The starting design is a 119-residue nanobody (VHH) modelled against cytidine deaminase. It rests on the target's N-terminus and first helix and runs alongside a strand near the C-terminus.

Target sequence: MDWQPLIKAAHEAIKNSYAPYSHYRVASSILGESGKIYTGVNVENASYGLTVCAERTAIFRAISEGERKFKALFVLADGNNKPVPCGACLQVIKEFANSIPIACGTLGSEEIFLSNLNELLPYPFEFKKG

Starting nanobody: QLQLVESGGGLVQAGGSLRLSCTASGRARAMGWFRQGPGKEREFVALITLSGDFTYYADSVKGRFTISRDNAKNTLYLQMNSLKSEDTAVYYCAATNNPILRLSNLDYWGKGTRVTVSS

The two are predicted to dock like this:
Amino acid sequence: MDWQPLIKAAHEAIKNSYAPYSHYRVASSILGESGKIYTGVNVENASYGLTVCAERTAIFRAISEGERKFKALFVLADGNNKPVPCGACLQVIKEFANSIPIACGTLGSEEIFLSNLNELLPYPFEFKKG
Amino acid sequence: QLQLVESGGGLVQAGGSLRLSCTASGRARAMGWFRQGPGKEREFVALITLSGDFTYYADSVKGRFTISRDNAKNTLYLQMNSLKSEDTAVYYCAATNNPILRLSNLDYWGKGTRVTVSS
């Protein structure tokens, strides 16, 4: 699949990141099964346990608009570290996705880290009847 | 060492089509095409990963060029349609096994194949 729309959407969204405490801006773009792209940014709180990551913000927005399955995720961060989704965000992604490609980049860099959900979260928590 | 051999270059009229091939001596995590026109810097054209679930195109070729690969043959393709005189260049196949992709440069390079688009 062509990733330029996802990458462009995250670059536009990152300007709206609310990160006054860490100064680490993150945006995410997620492709729904409908073909629509949704964006989210990190929204920090002074109580760090209440901070919401960009990936979950994007997912929750997409779900609220009727999506139930996703095809691809891009994460963009300001800084030198690759913004690989944390375990909590990966578990949230797994609720609504099979193995999907996940790409990560940084502002001002042409470097892109490429992975997928199964590589990043090989043993997710699941409730199975059985 | 990964070896890359391009083929399929030639002379084609503007508006025409051409298909480039690149045979690799082994598998690569990502492969791509770059080009260098007369008097210009080498530029990125397109890239595809081994699984094919990531592709990326330069804006100048998006909608006209299609990258693909045949993993059984270790072969990379570039289908070039609606060719323009500005597409005239030496086209280079490139590859990397690094999960971190740098779109300006890759680790392994072929010798290139020349494409000339006449008006």
């Amino acid at each position: 699949m062509d990733w330029q729309p996802l990458i462009k959407a995250a670059h536009e969204a990152i300007k709206n990141s609310y990160a006054p405490y860490s100064h680490y801006r993150v945006a995410s773009s997620i492709l729904g099964e409908s073909g629509k792209i949704y964006t989210g940014v990190n929204v920090e709180n002074a109580s760090y346990g209440l901070t919401v990551c960009a990936e979950r913000t994007a997912i929750f927005r997409a779900i609220s608009e009727g999506e139930r399955k996703f095809k691809a995720l891009f994460v963009l961060a300001d800084g030198n570290n690759k913004p690989v989704p944390c375990g909590a965000c990966l578990q949230v992604i797994k609720e609504f996705a099979n193995s999907i490609p996940i790409a990560c980049g940084t502002l001002g860099s042409e470097e892109i880290f490429l992975s997928n959900l199964n590589e990043l979260l090989p043993y997710p928590f699941e409730f199975k009847k059985g | 060492q990964l070896q890359l051999v391009e083929s399929g270059g030639g002379l084609v009229q503007a508006g025409g089509s051409l298909r480039l091939s690149c045979t690799a001596s082994g598998r690569a995590r990502a492969m791509g095409w770059f080009r260098q026109g007369p008097g210009k810097e080498r530029e990125f054209v397109a890239l595809i990963t081994l699984s094919g679930d990531f592709t990326y195109y330069a804006d100048s070729v998006k909608g006209r060029f299609t990258i693909s690969r045949d993993n059984a043959k270790n072969t990379l393709y570039l289908q070039m349609n609606s060719l323009k005189s500005e597409d005239t260049a030496v086209y280079y196949c490139a590859a990397t096994n690094n999960p971190i992709l740098r779109l300006s440069n890759l680790d392994y390079w072929g010798k290139g194949t020349r494409v000339t688009v006449s008006s």

Numbering is sequential along each chain and follows no antibody scheme. Binder residues D53 to Y57 cover the area around target W3, and binder K62 forms a salt bridge with target D2. The binder loop from P99 to R102 follows the target strand from E111 to L114, pairing with it through backbone hydrogen bonds. Every structure and every effect on binding here is computed, not measured. Each step changes the reference, the best design so far.

Step 1 is L103I, at a leucine that only grazes target E110 and I112. The predicted effect is neutral, and the reference stays. Isoleucine packs against target I112, apparently too small a difference to matter.

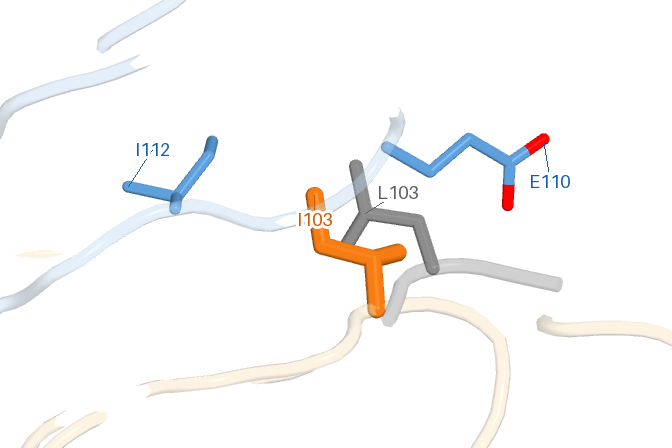
L103I beside target E110 and I112, with the old side chain gray, the new one orange and target residues blue. Dashes in these pictures mark polar contacts in a single prediction; the text goes by what most predictions agree on, which may be fewer bonds.

Step 2 combines D53F, F54P and L103V. D53 contacts target W3 and P101, F54 lies against target W3, I112 and L114, and L103 is peripheral. The variant scores far below the reference and has no reliable pose. Proline removes an aromatic ring and constrains the backbone, a plausible cause, though no swap is isolated.

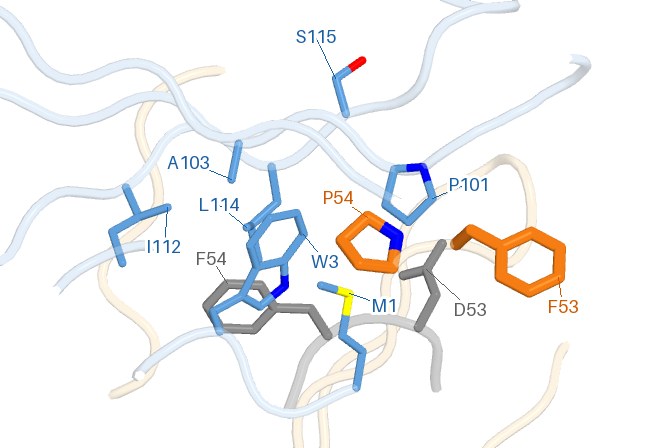
F54P and D53F among target W3, P101, I112 and L114.

Step 3 pairs R29Q with L101Y. R29 brushes target L114 and E119, while L101 rests on target L114 and shares a backbone hydrogen bond with I112. The pair comes out level and is not kept. In a shifted pose, Q29 meets target E119, and Y101 pairs its backbone with target L114. Gains elsewhere, such as binder Y56 reaching target L114, may offset the loss of binder D53's contacts.

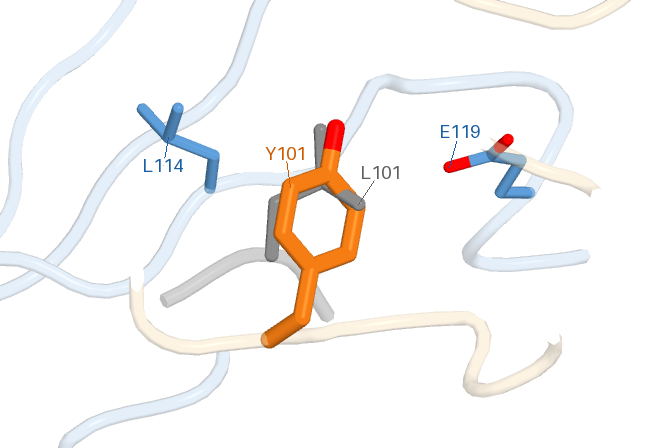
L101Y near target L114 and E119, with the old binder laid onto the new pose.

Step 4, L103E, replaces the leucine skimming target E110 and I112. It comes out behind in the prediction. The glutamate sits against target E110, so repulsion between the two negative charges is the likely cost.

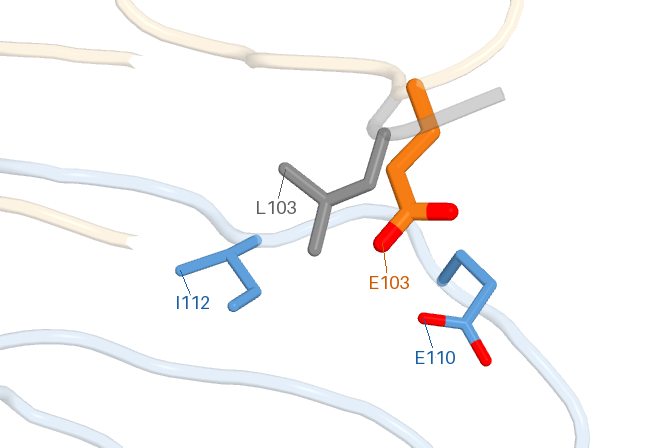
L103E next to target E110 and I112.

Step 5 brings G52R, L101D and L103F. G52 and L103 make only glancing contacts, whereas L101 holds target I112 and L114. The set is predicted to destabilize the complex severely, and the binder cannot be placed with confidence. Aspartate would suit hydrophobic target L114 poorly, but the two enlarged side chains may also contribute.

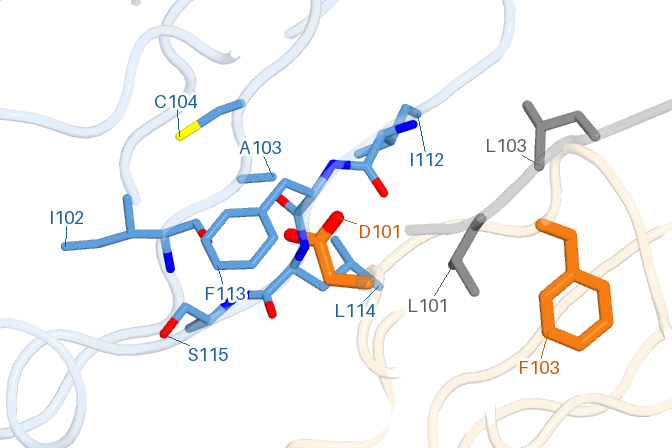
L101D and L103F near target I112, F113 and L114, with the variant laid onto the earlier pose.

Step 6 changes three neighbours with D53L, F54H and T55W. All three old residues engage target W3, and T55 also hydrogen-bonds to the backbone of target M1 and D2. The predicted effect is strongly negative. No dependable pose emerges; a more polar ring at binder position 54 or crowding at 55 could be involved.

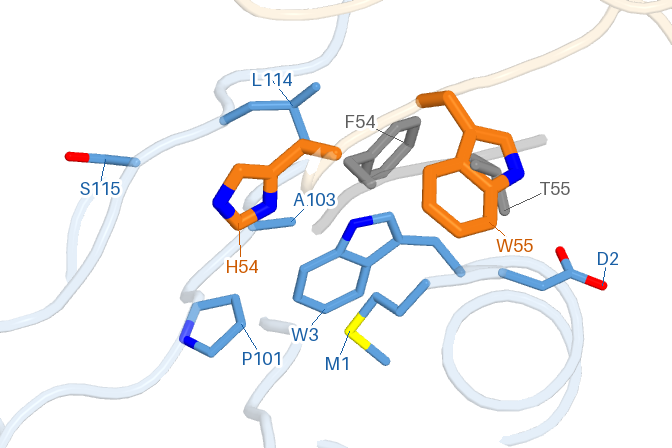
F54H and T55W around target M1, D2, W3 and L114.

Step 7 applies R29L, D53V and R102H. R29 is marginal, D53 touches target W3 and P101, and R102 forms a salt bridge with target E111. The variant falls far behind in the prediction, and its placement is uncertain. Histidine, shorter and mostly uncharged, would probably give up the salt bridge, although its share of the loss is unknown.

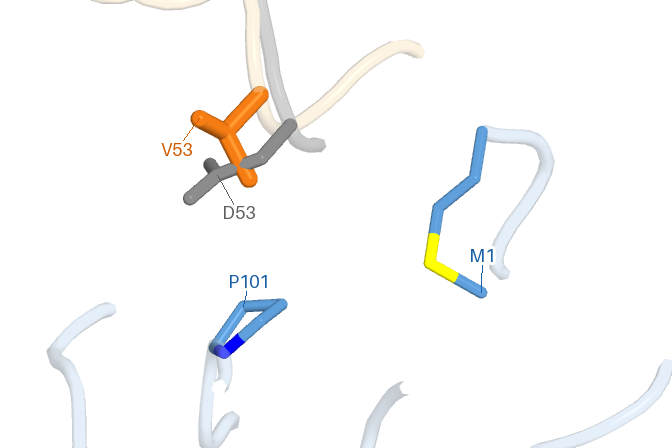
D53V near target M1 and P101.

Step 8 is Y56S, at a tyrosine lying against Q4 and I7 of the target's first helix. It scores below the reference and yields no trustworthy pose. Serine is presumably too small to cover the helix surface as the ring does.

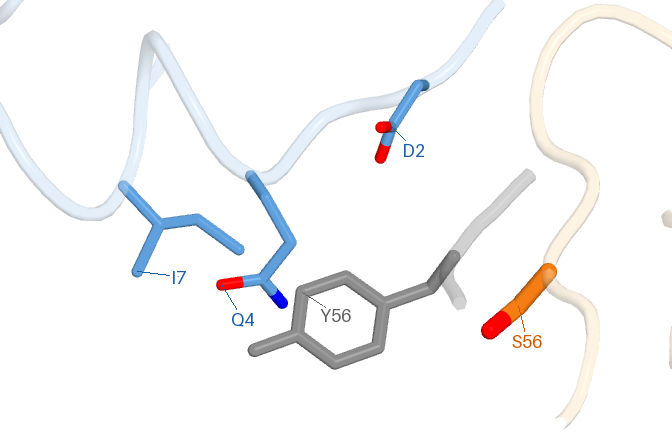
Y56S beside target D2, Q4 and I7.

Step 9 joins T49N and L101V. T49 just reaches target L114, and L101 packs there while pairing with the backbone of target I112. The variant comes out far ahead in the prediction and becomes the reference. N49 remains peripheral. V101 keeps the packing and now pairs with the backbone of target L114, while binder L103 takes up the bond to target I112. Valine favors extended backbones and may help the loop lie along the strand, but the two swaps are not tested separately.

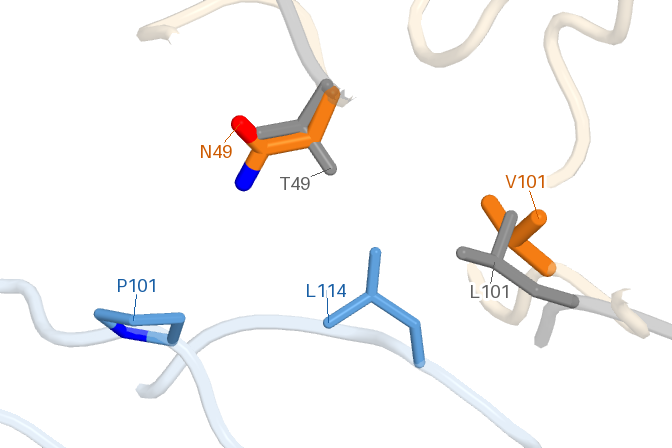
L101V and T49N near target P101 and L114, with the old binder laid onto the new pose.

Step 10 revisits L103I, with the leucine now packing against target I112 and bonded to its backbone. The swap is predicted to stabilize the complex and is carried forward. I103 retains both contacts and adds a hydrogen bond from its backbone to target E111. Since the same swap is neutral in step 1, its benefit seems to depend on this position already being seated on the strand.

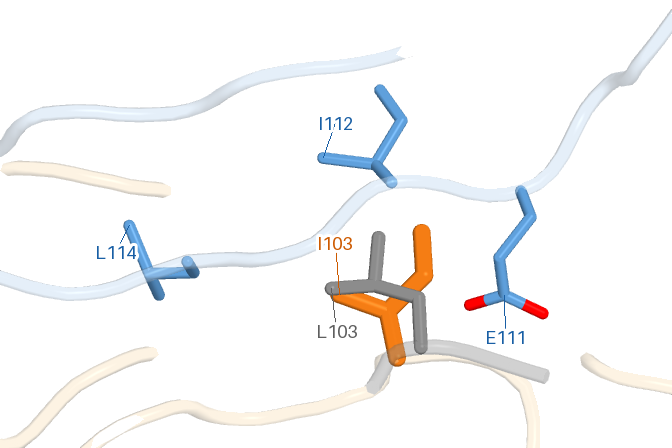
L103I alongside target E111, I112 and L114.

Step 11 makes T55Q, I100Y and I103L. In the reference, T55 bonds to the backbone of target M1, I100 touches target F113 and L120, and I103 engages target E111 and I112. The combination scores above the reference and replaces it. Q55 packs against target M1 and makes backbone bonds with M1 and W3. Y100 spreads over target K82, E111 and F113, and L103 pairs with the backbone of target E110. Binder F54 gains target A103 and I112, while V101 loses its backbone bond to target L114. A ring with a polar tip plausibly suits the mixed charged and aromatic patch under Y100, though the gain belongs to the whole set.

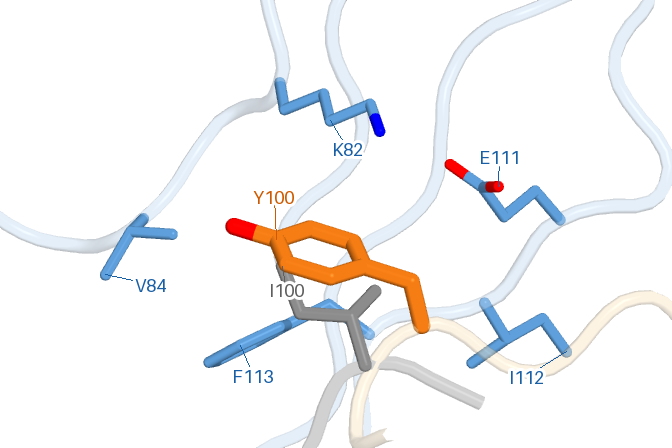
I100Y by target K82, E111 and F113, with the old binder laid onto the new pose.

Step 12 is P99Q, where proline leans on target F113 and pairs with the backbone of L114. The prediction is essentially unchanged, so proline stays. Glutamine preserves both contacts and adds a hydrogen bond to target E119, perhaps worth little in competition with water.

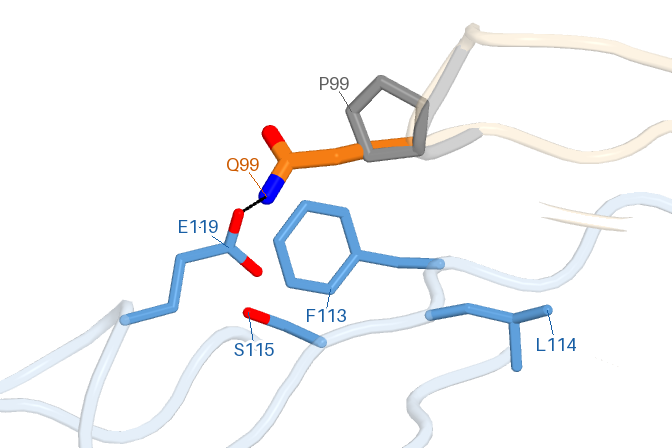
P99Q near target F113, L114, S115 and E119.

Step 13, P99K, replaces the same proline on target F113 and L114. It scores about even with the reference and is set aside. Lysine makes the same contacts, suggesting that backbone placement matters more here than side-chain identity.

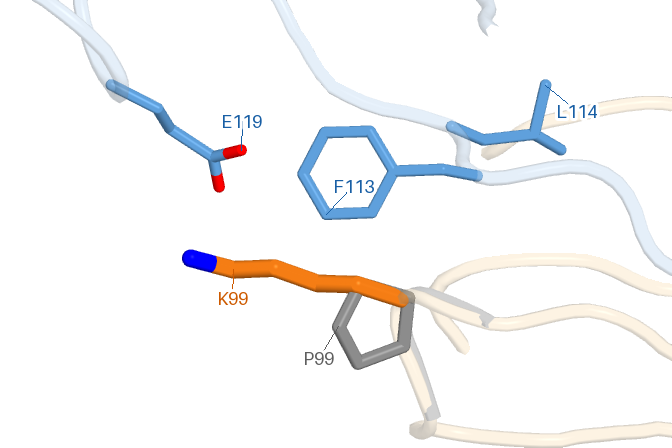
P99K near target F113, L114 and E119.

Step 14 couples Q55F with V101I. Q55 holds target M1 and W3, while V101 packs against target L114 and pairs with I112. The predicted effect is large and negative. Both new residues keep those contacts, F55 adds target D2, and binder D53 gains a backbone bond to target M1. However, binder F54 loses target I112, and L103 stops packing against target E110. Extra bulk may disturb the fit, but these modest changes do not explain so large a drop.

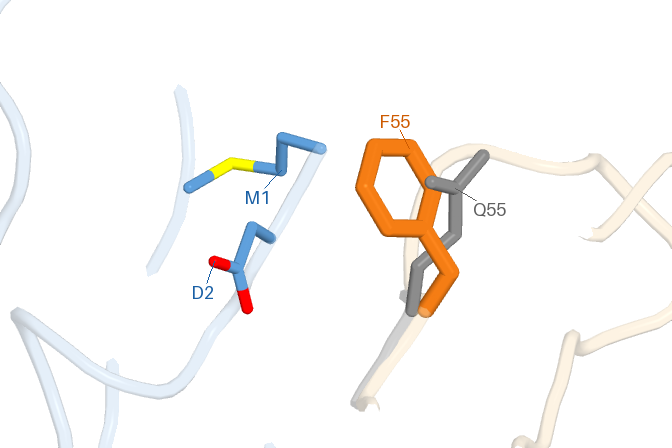
Q55F beside target M1 and D2.

Step 15 tests V101W alone, at the valine contacting target I112 and L114. It scores far below the reference, with no convincing pose. Tyrosine is tolerated here in step 3, in another background and with a shifted pose, so the likely problem is that this arrangement cannot accommodate the still larger tryptophan.

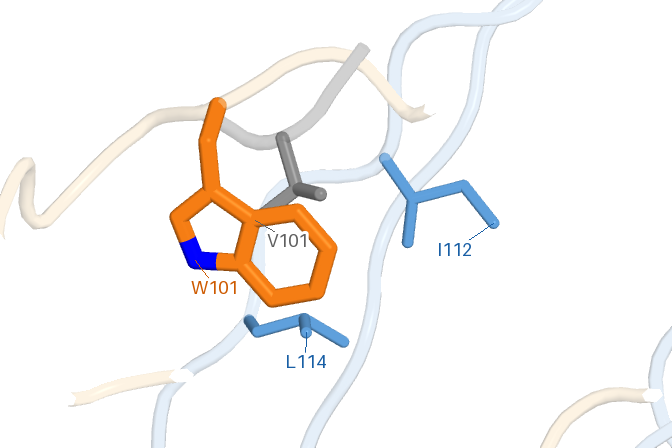
V101W by target I112 and L114, with the variant laid onto the earlier pose.

Step 16 introduces R29F, F54M and P99K. R29 now bonds to the backbone of target L114 and forms a salt bridge with E119. F54 nestles among target W3, A103, I112 and L114, and P99 lies on target F113. Together the swaps are predicted to destabilize the complex greatly. F29 trades both polar bonds for packing against target L114, and M54 loses target I112, although K99 picks up a salt bridge to target E119. Because P99K alone is neutral, the other two swaps are the likelier causes.

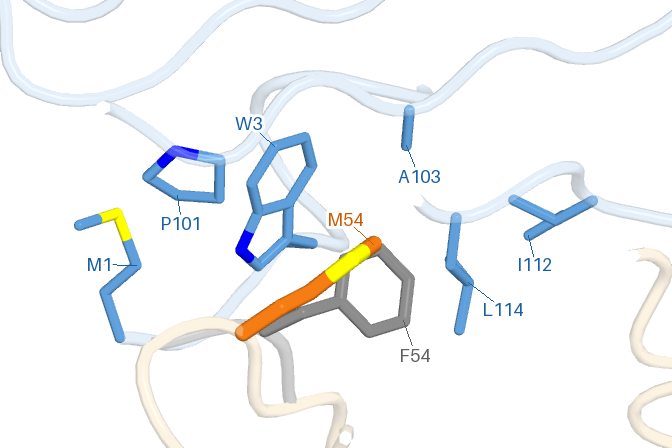
F54M among target W3, A103, I112 and L114.

Step 17 groups R29Y, D53V and Y56T. R29 engages target L114 and E119, D53 target W3 and P101, and Y56 target Q4 and I7. The variant comes out far behind in the prediction and lacks a credible pose. Losing the ring at binder position 56 echoes step 8, and removing the arginine's salt bridge may add to the cost.

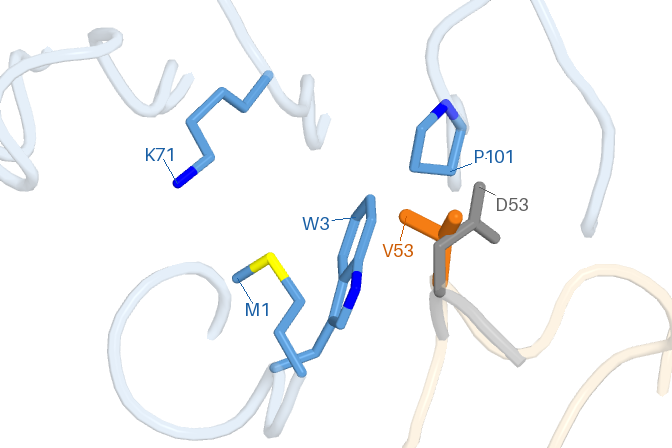
D53V near target M1, W3, K71 and P101, with the variant laid onto the earlier pose.

The best design of the series is the step 11 variant, which differs from the start by T49N, T55Q, I100Y and L101V. It scores far above the start, and its interface is modelled with confidence.

Final nanobody: QLQLVESGGGLVQAGGSLRLSCTASGRARAMGWFRQGPGKEREFVALINLSGDFQYYADSVKGRFTISRDNAKNTLYLQMNSLKSEDTAVYYCAATNNPYVRLSNLDYWGKGTRVTVSS

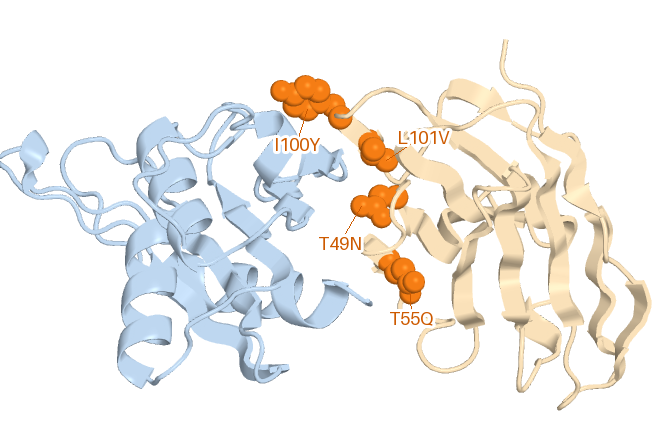
The whole final complex, with the target pale blue, the binder pale orange and side chains that differ from the start as orange spheres.

For this target, the predictions favor backbone pairing at two sites: binder position 55 with target M1 and W3, and binder positions 99, 101 and 103 with target L114, I112 and E110. Around the first, the best design places aromatic F54 in the hydrophobic patch by target W3, Y56 on the helix and glutamine at 55. Along the second, it uses tyrosine at 100, compact valine at 101 and an aliphatic residue at 103, while 99 accepts proline, glutamine or lysine. Positively charged binder R29, K62 and R102 meet target E119, D2 and E111, respectively.

The predictions disfavor an acid at binder position 103, tryptophan at 101 and a small side chain at 56. Every variant replacing binder D53, F54 or R102 also scores far lower, as does Q55F with V101I, but that evidence comes only from combined swaps.